The target, a FeoA-like domain protein from Planctomycetales, had this sequence: MVTQSRHFADLPPANPVLLTDVSAGVMARVTEIAGHCEDALRLKALGVCSGRTVQVAAAGDPLIVRVAGARVGVSARLAQQVSVVPQLAPPAAAR

The starting antibody Fv, with heavy (HC) and light (LC) chains, was: VH: QVQLKQSGPGLVQPSQSLSITCTVSGFSLTGSAVHWVRQSPGKGLEWLGVIWDDGSATYNTPFTSRLSINKDNSKSQVFFKMNSLQSNDTAIYYCARTTADIGLEFDYWGQGTLVTVSA VL: DILLTQSPVILSVSPGERVSFSCRASQSVYGYLHWYQQRTNGSPRLLIKYATELVDGIPSRFSGSGSGTDFTLSINSVESEDIADYYCQQTLFIIKTFGAGTKLELK

Predicted starting complex, target first:
């Protein structure tokens, strides 16, 4: 598990949610990746790691996310390891 | 101008199937999702499912075994079918769209189809 | 599923009064909350999107505020055509949920 801050200076994340539960169109910041280091390495290779902003492009299995300018498929099993904090509202730029 | 016009039967016998067609105009089904919502005295507004711009569908958990949503993009039609209706399925059924594949607000709604399941 | 609790169930007002409708979510939905009006025999009509954005064509007497779990729809001076049911909806999660509604009626 990787954080952006030291333990004593961290602000607690506000009610993180599973990436797999989030509607298409939502922008969110990855806060935690649970499970084995192999899964974490697989997700990191796809660009999904703590502190990264992702956008759900398509819900389902695989979940399609936009991350670092690319659209990538994440299996539902792997996506269930990923906790995120949604941004307050989606940006209008995609419209 | 965006419109969603609904068809379908008003009276359905128990255990029969419900079919509603939502015909859209003023936008393309290849660029928008269409959601289905019903409204009943017992459960209020209840989200049933969605057909996505790519033709795949997602259903609310209680309906996965008996609900099917399909579409024909060239005819601008969305087809809602629900099997095994019972009296508690009596409701007004709506189709509604979101703007583009990432819009989340339901900005235009059909006129609704009252479905009564006889006792 | 996210429970949206609307209060009160009924608001009884006179024309010209300011009214507020409450919607509280069982967990944070951030800004992914929308408000709808439904007149008798009508379909829902979108009023406010993303908690605070007034929809084009909706009178400016309507406004929305809040984020997270606590949301408010306000009408700053009620008119007779505002008599309707009002619903909140969250769309953060794939399974969409609606509140049970608040009825606005005329005294």
């Amino acid at each position: 598990m990787v954080t952006q801050s030291r333990h004593f200076a961290d602000l607690p994340p506000a009610n993180p949610v599973l990436l797999t539960d989030v509607s298409a169109g939502v922008m969110a910041r990855v806060t935690e990746i649970a499970g084995h280091c192999e899964d974490a390495l697989r997700l990191k290779a796809l660009g999904v790691c703590s502190g990264r902003t992702v956008q759900v492009a398509a819900a389902g299995d695989p979940l399609i996310v936009r991350v670092a300018g690319a659209r990538v498929g994440v299996s539902a099993r792997l996506a269930q390891q990923v906790s995120v904090v949604p941004q307050l509202a989606p940006p209008a730029a995609a419209r | 101008q965006v419109q969603l016009k609904q068809s379908g039967p008003g009276l359905v016998q128990p255990s029969q199937s419900l079919s509603i067609t939502c015909t859209v105009s003023g936008f393309s089904l290849t660029g928008s999702a269409v959601h289905w919502v019903r409204q009943s005295p017992g459960k209020g507004l209840e989200w049933l499912g969605v057909i996505w711009d790519d033709g795949s569908a997602t259903y609310n958990t209680p309906f996965t075994s008996r609900l099917s949503i399909n579409k024909d993009n060239s005819k601008s039609q969305v087809f809602f079918k629900m099997n095994s209706l019972q009296s508690n399925d009596t409701a007004i059924y709506y189709c509604a769209r979101t703007t583009a594949d990432i819009g989340l607000e339901f900005d235009y709604w059909g006129q609704g189809t009252l479905v009564t399941v006889s006792a | 599923d996210i429970l949206l609790t609307q209060s009160p169930v009924i608001l009884s007002v006179s024309p010209g009064e300011r009214v507020s409708f409450s919607c509280r979510a069982s967990q944070s939905v951030y800004g992914y909350l929308h408000w709808y009006q439904q007149r008798t025999n009508g379909s829902p009509r979108l009023l406010i999107k993303y908690a605070t954005e007034l929809v084009d064509g909706i009178p400016s007497r309507f406004s929305g505020s809040g984020s997270g779990t606590d949301f408010t729809l306000s009408i700053n001076s009620v008119e007779s055509e505002d008599i309707a049911d009002y619903y909140c909806q969250q769309t953060l999660f794939i399974i969409k949920t609606f509140g049970a509604g608040t009825k606005l009626e005329l005294k």

The site centred on target residues Asp21 to Val26, flanked by Gln55 to Ala59 and Val85 to Pro91. At the start, CDR-L3 hydrogen-bonded to Asp21 and Ser23, largely through its backbone, while LC Tyr30, Tyr32 and Tyr50 lay along the stretch from Val85 to Pro90.

All structures and outcomes were computed, by comparing predicted interfaces, and none was measured. Each step was judged against the best design so far, called the parent. Antibody residues are marked HC or LC and numbered sequentially along each chain; unmarked residues are the target's.

The first step put tyrosine in place of HC Trp52 and phenylalanine in place of HC Ile102, and the modelled interface improved. The tryptophan had made no lasting contact, and the tyrosine just reached Ala24. In CDR-H3, isoleucine had only grazed the target, whereas phenylalanine packed against Gly25, Gln55 and Ala57. A flat ring plausibly suited these small and uncharged residues, although neither swap was tested alone. This design became the parent.

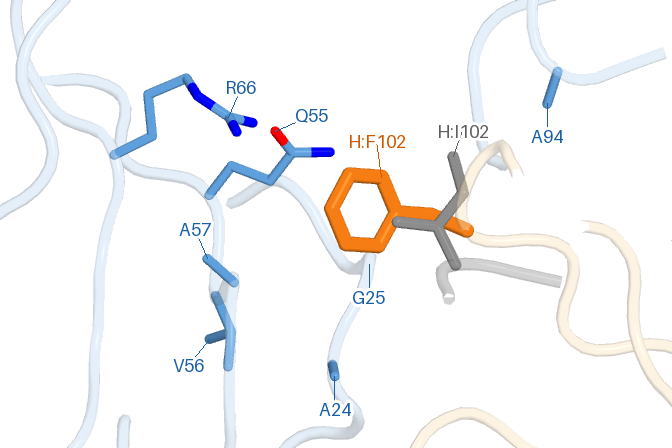
Phenylalanine in place of HC Ile102 near Gly25, Gln55 and Ala57, with the old side chain gray, the new one orange and the target blue. The close-ups each come from a single predicted structure, whose polar contacts are dashed; some don't hold up in repeat predictions, and the text doesn't count them.

Phenylalanine in place of HC Leu104, with threonine in place of LC Phe93, was predicted to be severely damaging. No reliable pose emerged. In the parent, the leucine had rested on Ser23 and LC Phe93 had covered Val17 and Asp21. Crowding at the first position or lost nonpolar cover at the second could have been responsible.

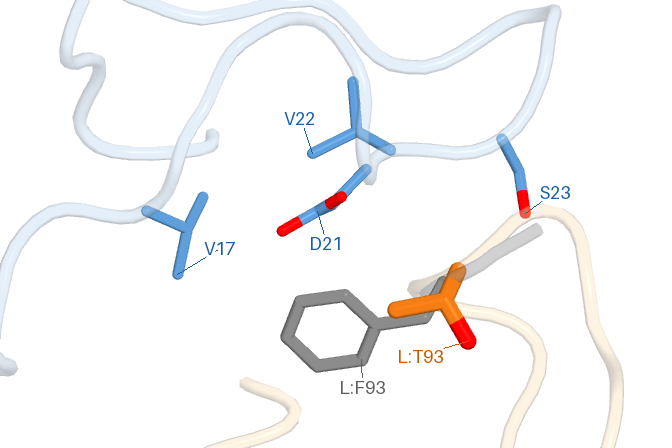
Threonine in place of LC Phe93, laid onto the parent's pose beside Val17, Asp21 and Ser23.

Aspartate in place of HC Phe102 and asparagine in place of LC Thr91 also ranked far lower. The complex could not be modelled with confidence. One swap traded the ring on Gly25, Gln55 and Ala57 for a short, charged group that is costly to bury. The other altered a residue whose backbone bonded to Ser23. Both were dropped.

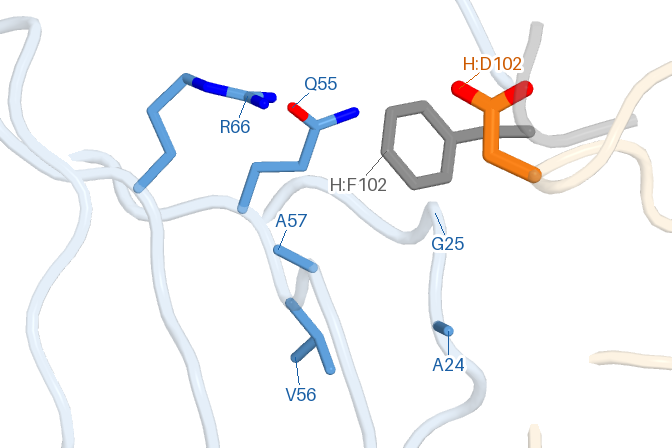
Aspartate in place of HC Phe102, overlaid on the parent's pose near Gly25, Gln55 and Ala57.

With phenylalanine in place of LC Tyr32 and lysine in place of LC Ile94, the design came out ahead in the prediction. Removing the hydroxyl cost a hydrogen bond to the Gln87 backbone, but the ring kept Val26 and packed on Pro86, Gln87 and Leu88 instead of Ala89 and Pro90. The lysine preserved the backbone pairing with Asp21 and added a hydrogen bond to the Thr20 backbone, a natural partner for an amino group. HC Tyr52 settled onto Ala24. These gains apparently outweighed the losses, which included the LC Gly31 bond to Leu88, and both swaps were carried forward.

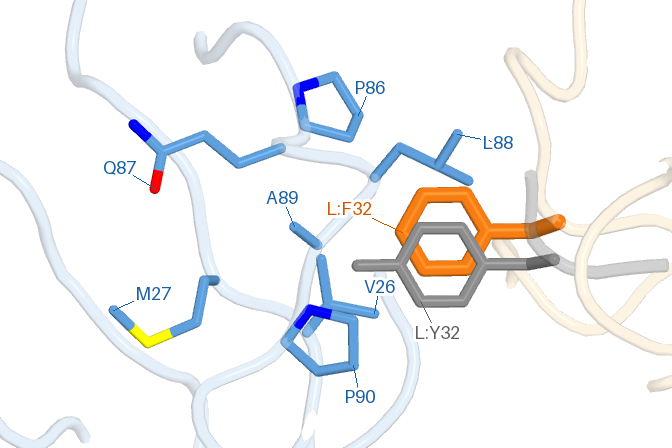
Phenylalanine in place of LC Tyr32, with Val26 and Pro86 to Pro90.

The modelled interface deteriorated with aspartate in place of LC Tyr30 and serine in place of LC Thr91. Serine kept the backbone bond to Ser23, but aspartate only brushed Pro86, on which the tyrosine had packed, and the pose shifted. Aromatic rings stack well on proline, so losing that contact was a plausible cause.

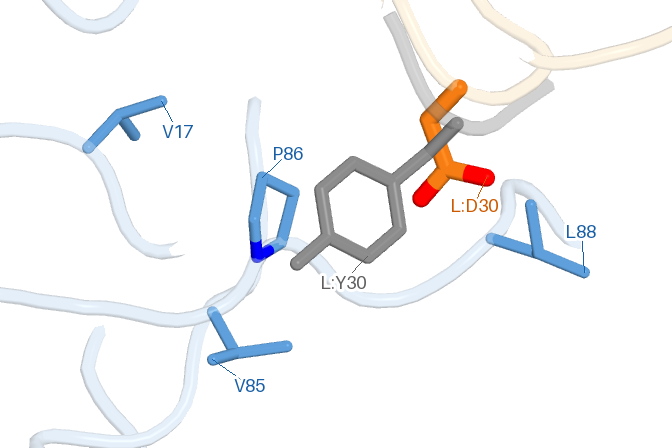
Aspartate in place of LC Tyr30, near Val85, Pro86 and Leu88.

Alanine in place of HC Tyr52 and asparagine in place of LC Tyr30 likewise underperformed in silico. Alanine lost the contact with Ala24, asparagine made only glancing contacts with Pro12, Ala14 and Pro86, and the pose moved again. Even without a charge, a small polar residue seemed a poor substitute for the ring on Pro86, though the HC swap may have shared the blame.

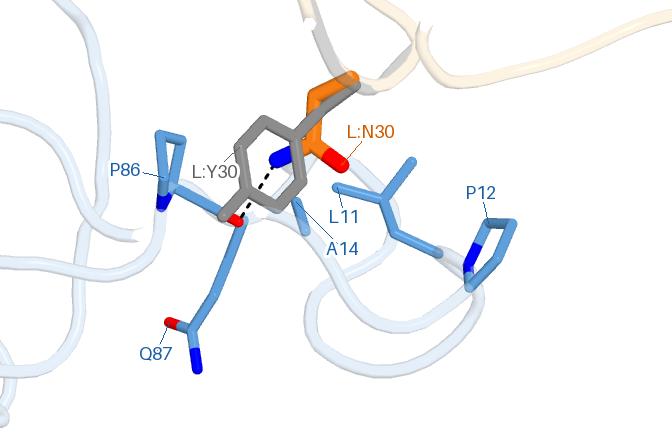
Asparagine in place of LC Tyr30 near Pro12, Ala14 and Pro86, with the parent laid onto the new pose.

The next step, tyrosine in place of HC Asp101 and phenylalanine in place of LC Leu92, ranked lower. The tyrosine reached Arg95, where aspartate had had no stable partner. The phenylalanine retained leucine's bonds to Ser23 and its packing on Val26 and Pro86, and added Val17. These contacts did not explain the decline.

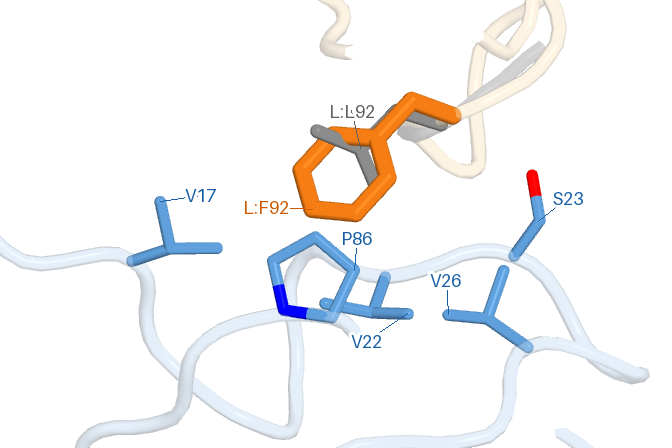
Phenylalanine in place of LC Leu92, among Val17, Ser23, Val26 and Pro86.

Phenylalanine in place of HC Ala33 and isoleucine in place of HC Asp101 were together predicted to be advantageous. Neither original residue had held a contact. The new CDR-H1 ring packed on Ala24, while the isoleucine merely skimmed Gln55. Nearby, HC Tyr52 gained Ala58, HC Thr58 hydrogen-bonded to the Ala59 backbone, and HC Leu104 packed on Val26. Filling the space beside Ala24 may have seated the heavy chain more closely. This design became the new parent.

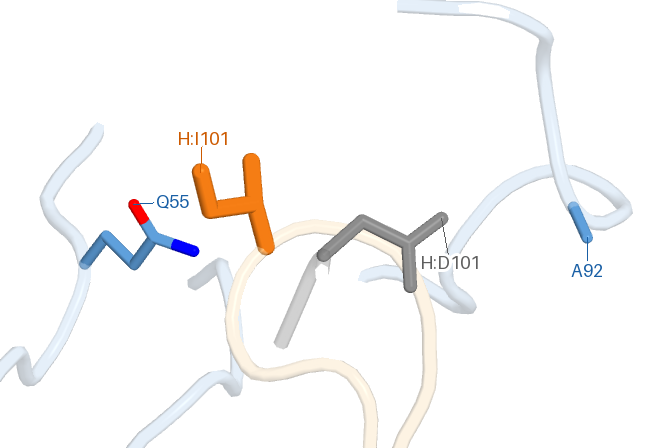
Isoleucine in place of HC Asp101, with Gln55 and Ala92.

Asparagine in place of HC Thr58 and proline in place of HC Ala100 were predicted to be tolerated, with no clear gain. Asparagine packed on Ala59 instead of bonding to its backbone, and proline lost alanine's faint contacts with Gly25 and Gln55. The HC Leu104 contact with Val26 and a backbone bond from LC Lys94 to Ser23 also lapsed, so none of these appeared indispensable. The parent was kept.

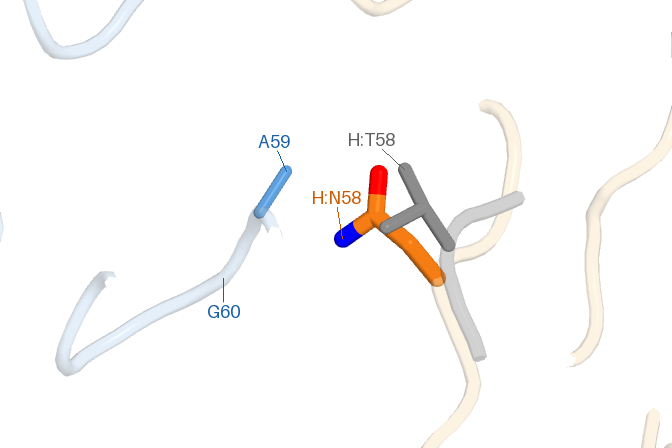
Asparagine in place of HC Thr58, beside Ala59 and Gly60.

Glutamate in place of HC Asp54 and arginine in place of HC Phe102 ranked about level with the parent. The longer acid gave up aspartate's salt bridge to Arg71, and the HC Thr58 bond disappeared, at little apparent cost. In this parent HC Phe102 only grazed Pro90, and arginine was similarly peripheral, which may explain why a charge was accepted there. Neither swap was retained.

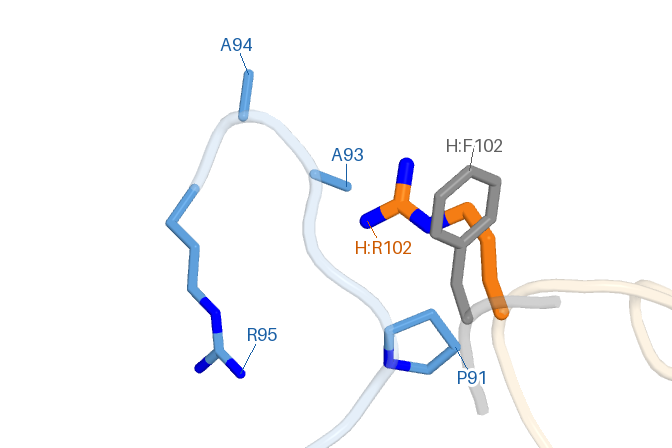
Arginine in place of HC Phe102, near Pro91, Ala94 and Arg95.

Arginine in place of HC Tyr52, with phenylalanine in place of HC Leu104, came out far behind in the prediction. The tyrosine had packed on Ala24, Ala58 and Ala59 and bonded to the Ala59 backbone; arginine kept only a light touch on Ala24. The phenylalanine spread over Ser23, Gly25 and Val26, yet HC Thr58 and LC Lys94 both lost their hold on Ala59. A flexible cation probably suited the alanine patch poorly. Both designs with HC Phe104 had also fared very badly, so bulk there was suspect too.

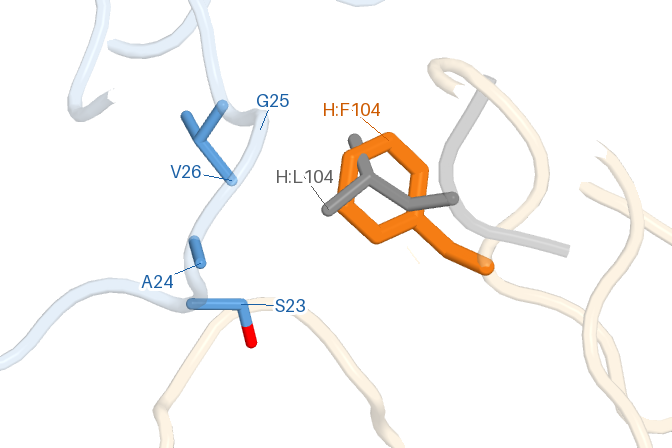
Phenylalanine in place of HC Leu104, against Ser23 to Val26.

Restoring aspartate in place of HC Ile101, along with threonine in place of LC Glu53, left the ranking essentially unchanged. Both residues at HC 101 only skirted Gln55, and threonine lost a marginal contact with Pro91. This suggested that the earlier gain owed more to HC Phe33 than to HC Ile101, although the accompanying LC swap left some doubt. The parent stood.

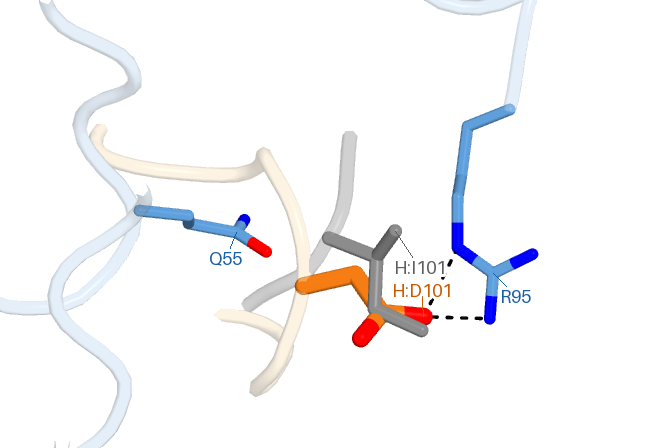
Aspartate in place of HC Ile101, with Gln55 and Arg95.

With leucine in place of HC Ile101 and glutamine in place of LC Leu92, the modelled interface deteriorated sharply. The HC swap removed only a slight contact. Glutamine kept the backbone bonds to Ser23 and the packing on Pro86 but lost Val26. The pose shifted, LC Phe32 left Leu88, and LC Lys94 lost its bond to Ser23. A polar amide between valine and proline was the likelier cause.

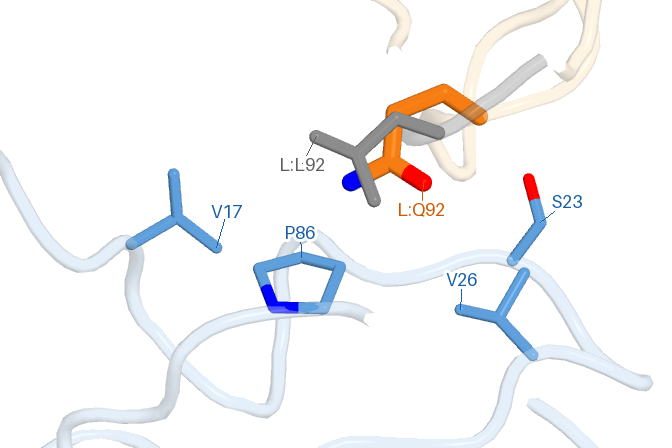
Glutamine in place of LC Leu92, near Ser23, Val26 and Pro86.

Tryptophan in place of LC Phe32 and serine in place of LC Leu92 underperformed heavily in silico. No dependable pose was found. Both original residues had packed on Val26 and Pro86, so the larger indole may have crowded that patch, or the small, polar serine may have left it uncovered.

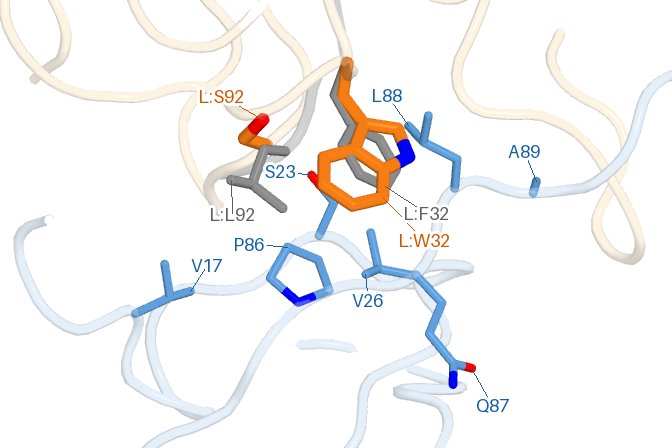
Tryptophan in place of LC Phe32 and serine in place of LC Leu92, superimposed on the parent's pose near Val26, Pro86 and Leu88.

Leucine in place of both HC Phe102 and LC Phe32 was predicted to be roughly neutral. The HC leucine packed on Gly25, Gln55 and Pro90, more than the ring had managed in this parent. The LC leucine kept only Leu88, and LC Leu92 lost Val26. Gain and loss may have cancelled, and the parent was retained.

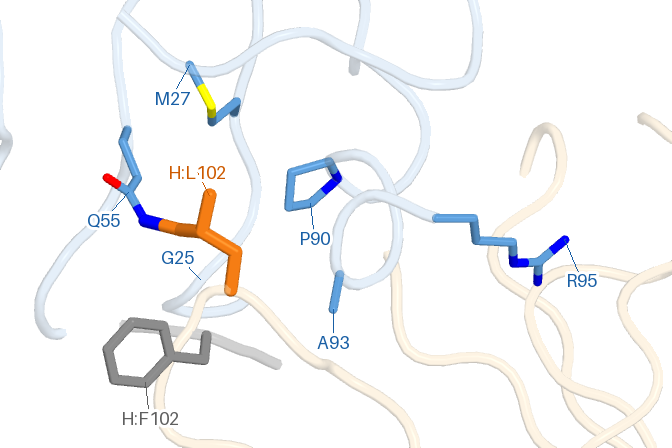
Leucine in place of HC Phe102, near Gly25, Gln55 and Pro90.

The best design carried HC Phe33, Tyr52, Ile101 and Phe102 with LC Phe32 and Lys94, and it ranked far higher than the start, with a confidently predicted interface: VH: QVQLKQSGPGLVQPSQSLSITCTVSGFSLTGSFVHWVRQSPGKGLEWLGVIYDDGSATYNTPFTSRLSINKDNSKSQVFFKMNSLQSNDTAIYYCARTTAIFGLEFDYWGQGTLVTVSA VL: DILLTQSPVILSVSPGERVSFSCRASQSVYGFLHWYQQRTNGSPRLLIKYATELVDGIPSRFSGSGSGTDFTLSINSVESEDIADYYCQQTLFKIKTFGAGTKLELK

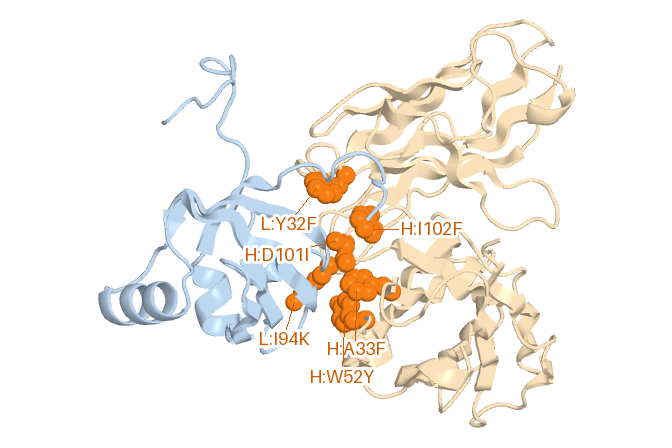
The final complex, with the target pale blue, the antibody pale orange and the side chains that differ from the start as orange spheres.

The predictions favored a CDR-L3 backbone bonded to Asp21 and Ser23, with lysine at LC 94 reaching the Thr20 backbone and phenylalanine at LC 93 covering Val17. Around Val26, Pro86 and Leu88, they favored leucine at LC 92, tyrosine at LC 30 and a medium-sized nonpolar residue at LC 32. The patch of Ala24, Ala58 and Ala59 was best met by aromatic rings at HC 33 and 52. The salt bridge to Arg71 seemed dispensable, and HC 101 and 102 accepted some variety in the best design.

Because swaps came in pairs, the warnings remained inferences. The predictions disfavored polar or larger residues at LC 92, small polar ones at LC 30, alanine or arginine at HC 52, and phenylalanine at HC 104. Designs that replaced LC Thr91 or Phe93, or put tryptophan at LC 32 or aspartate at HC 102, also ranked lower.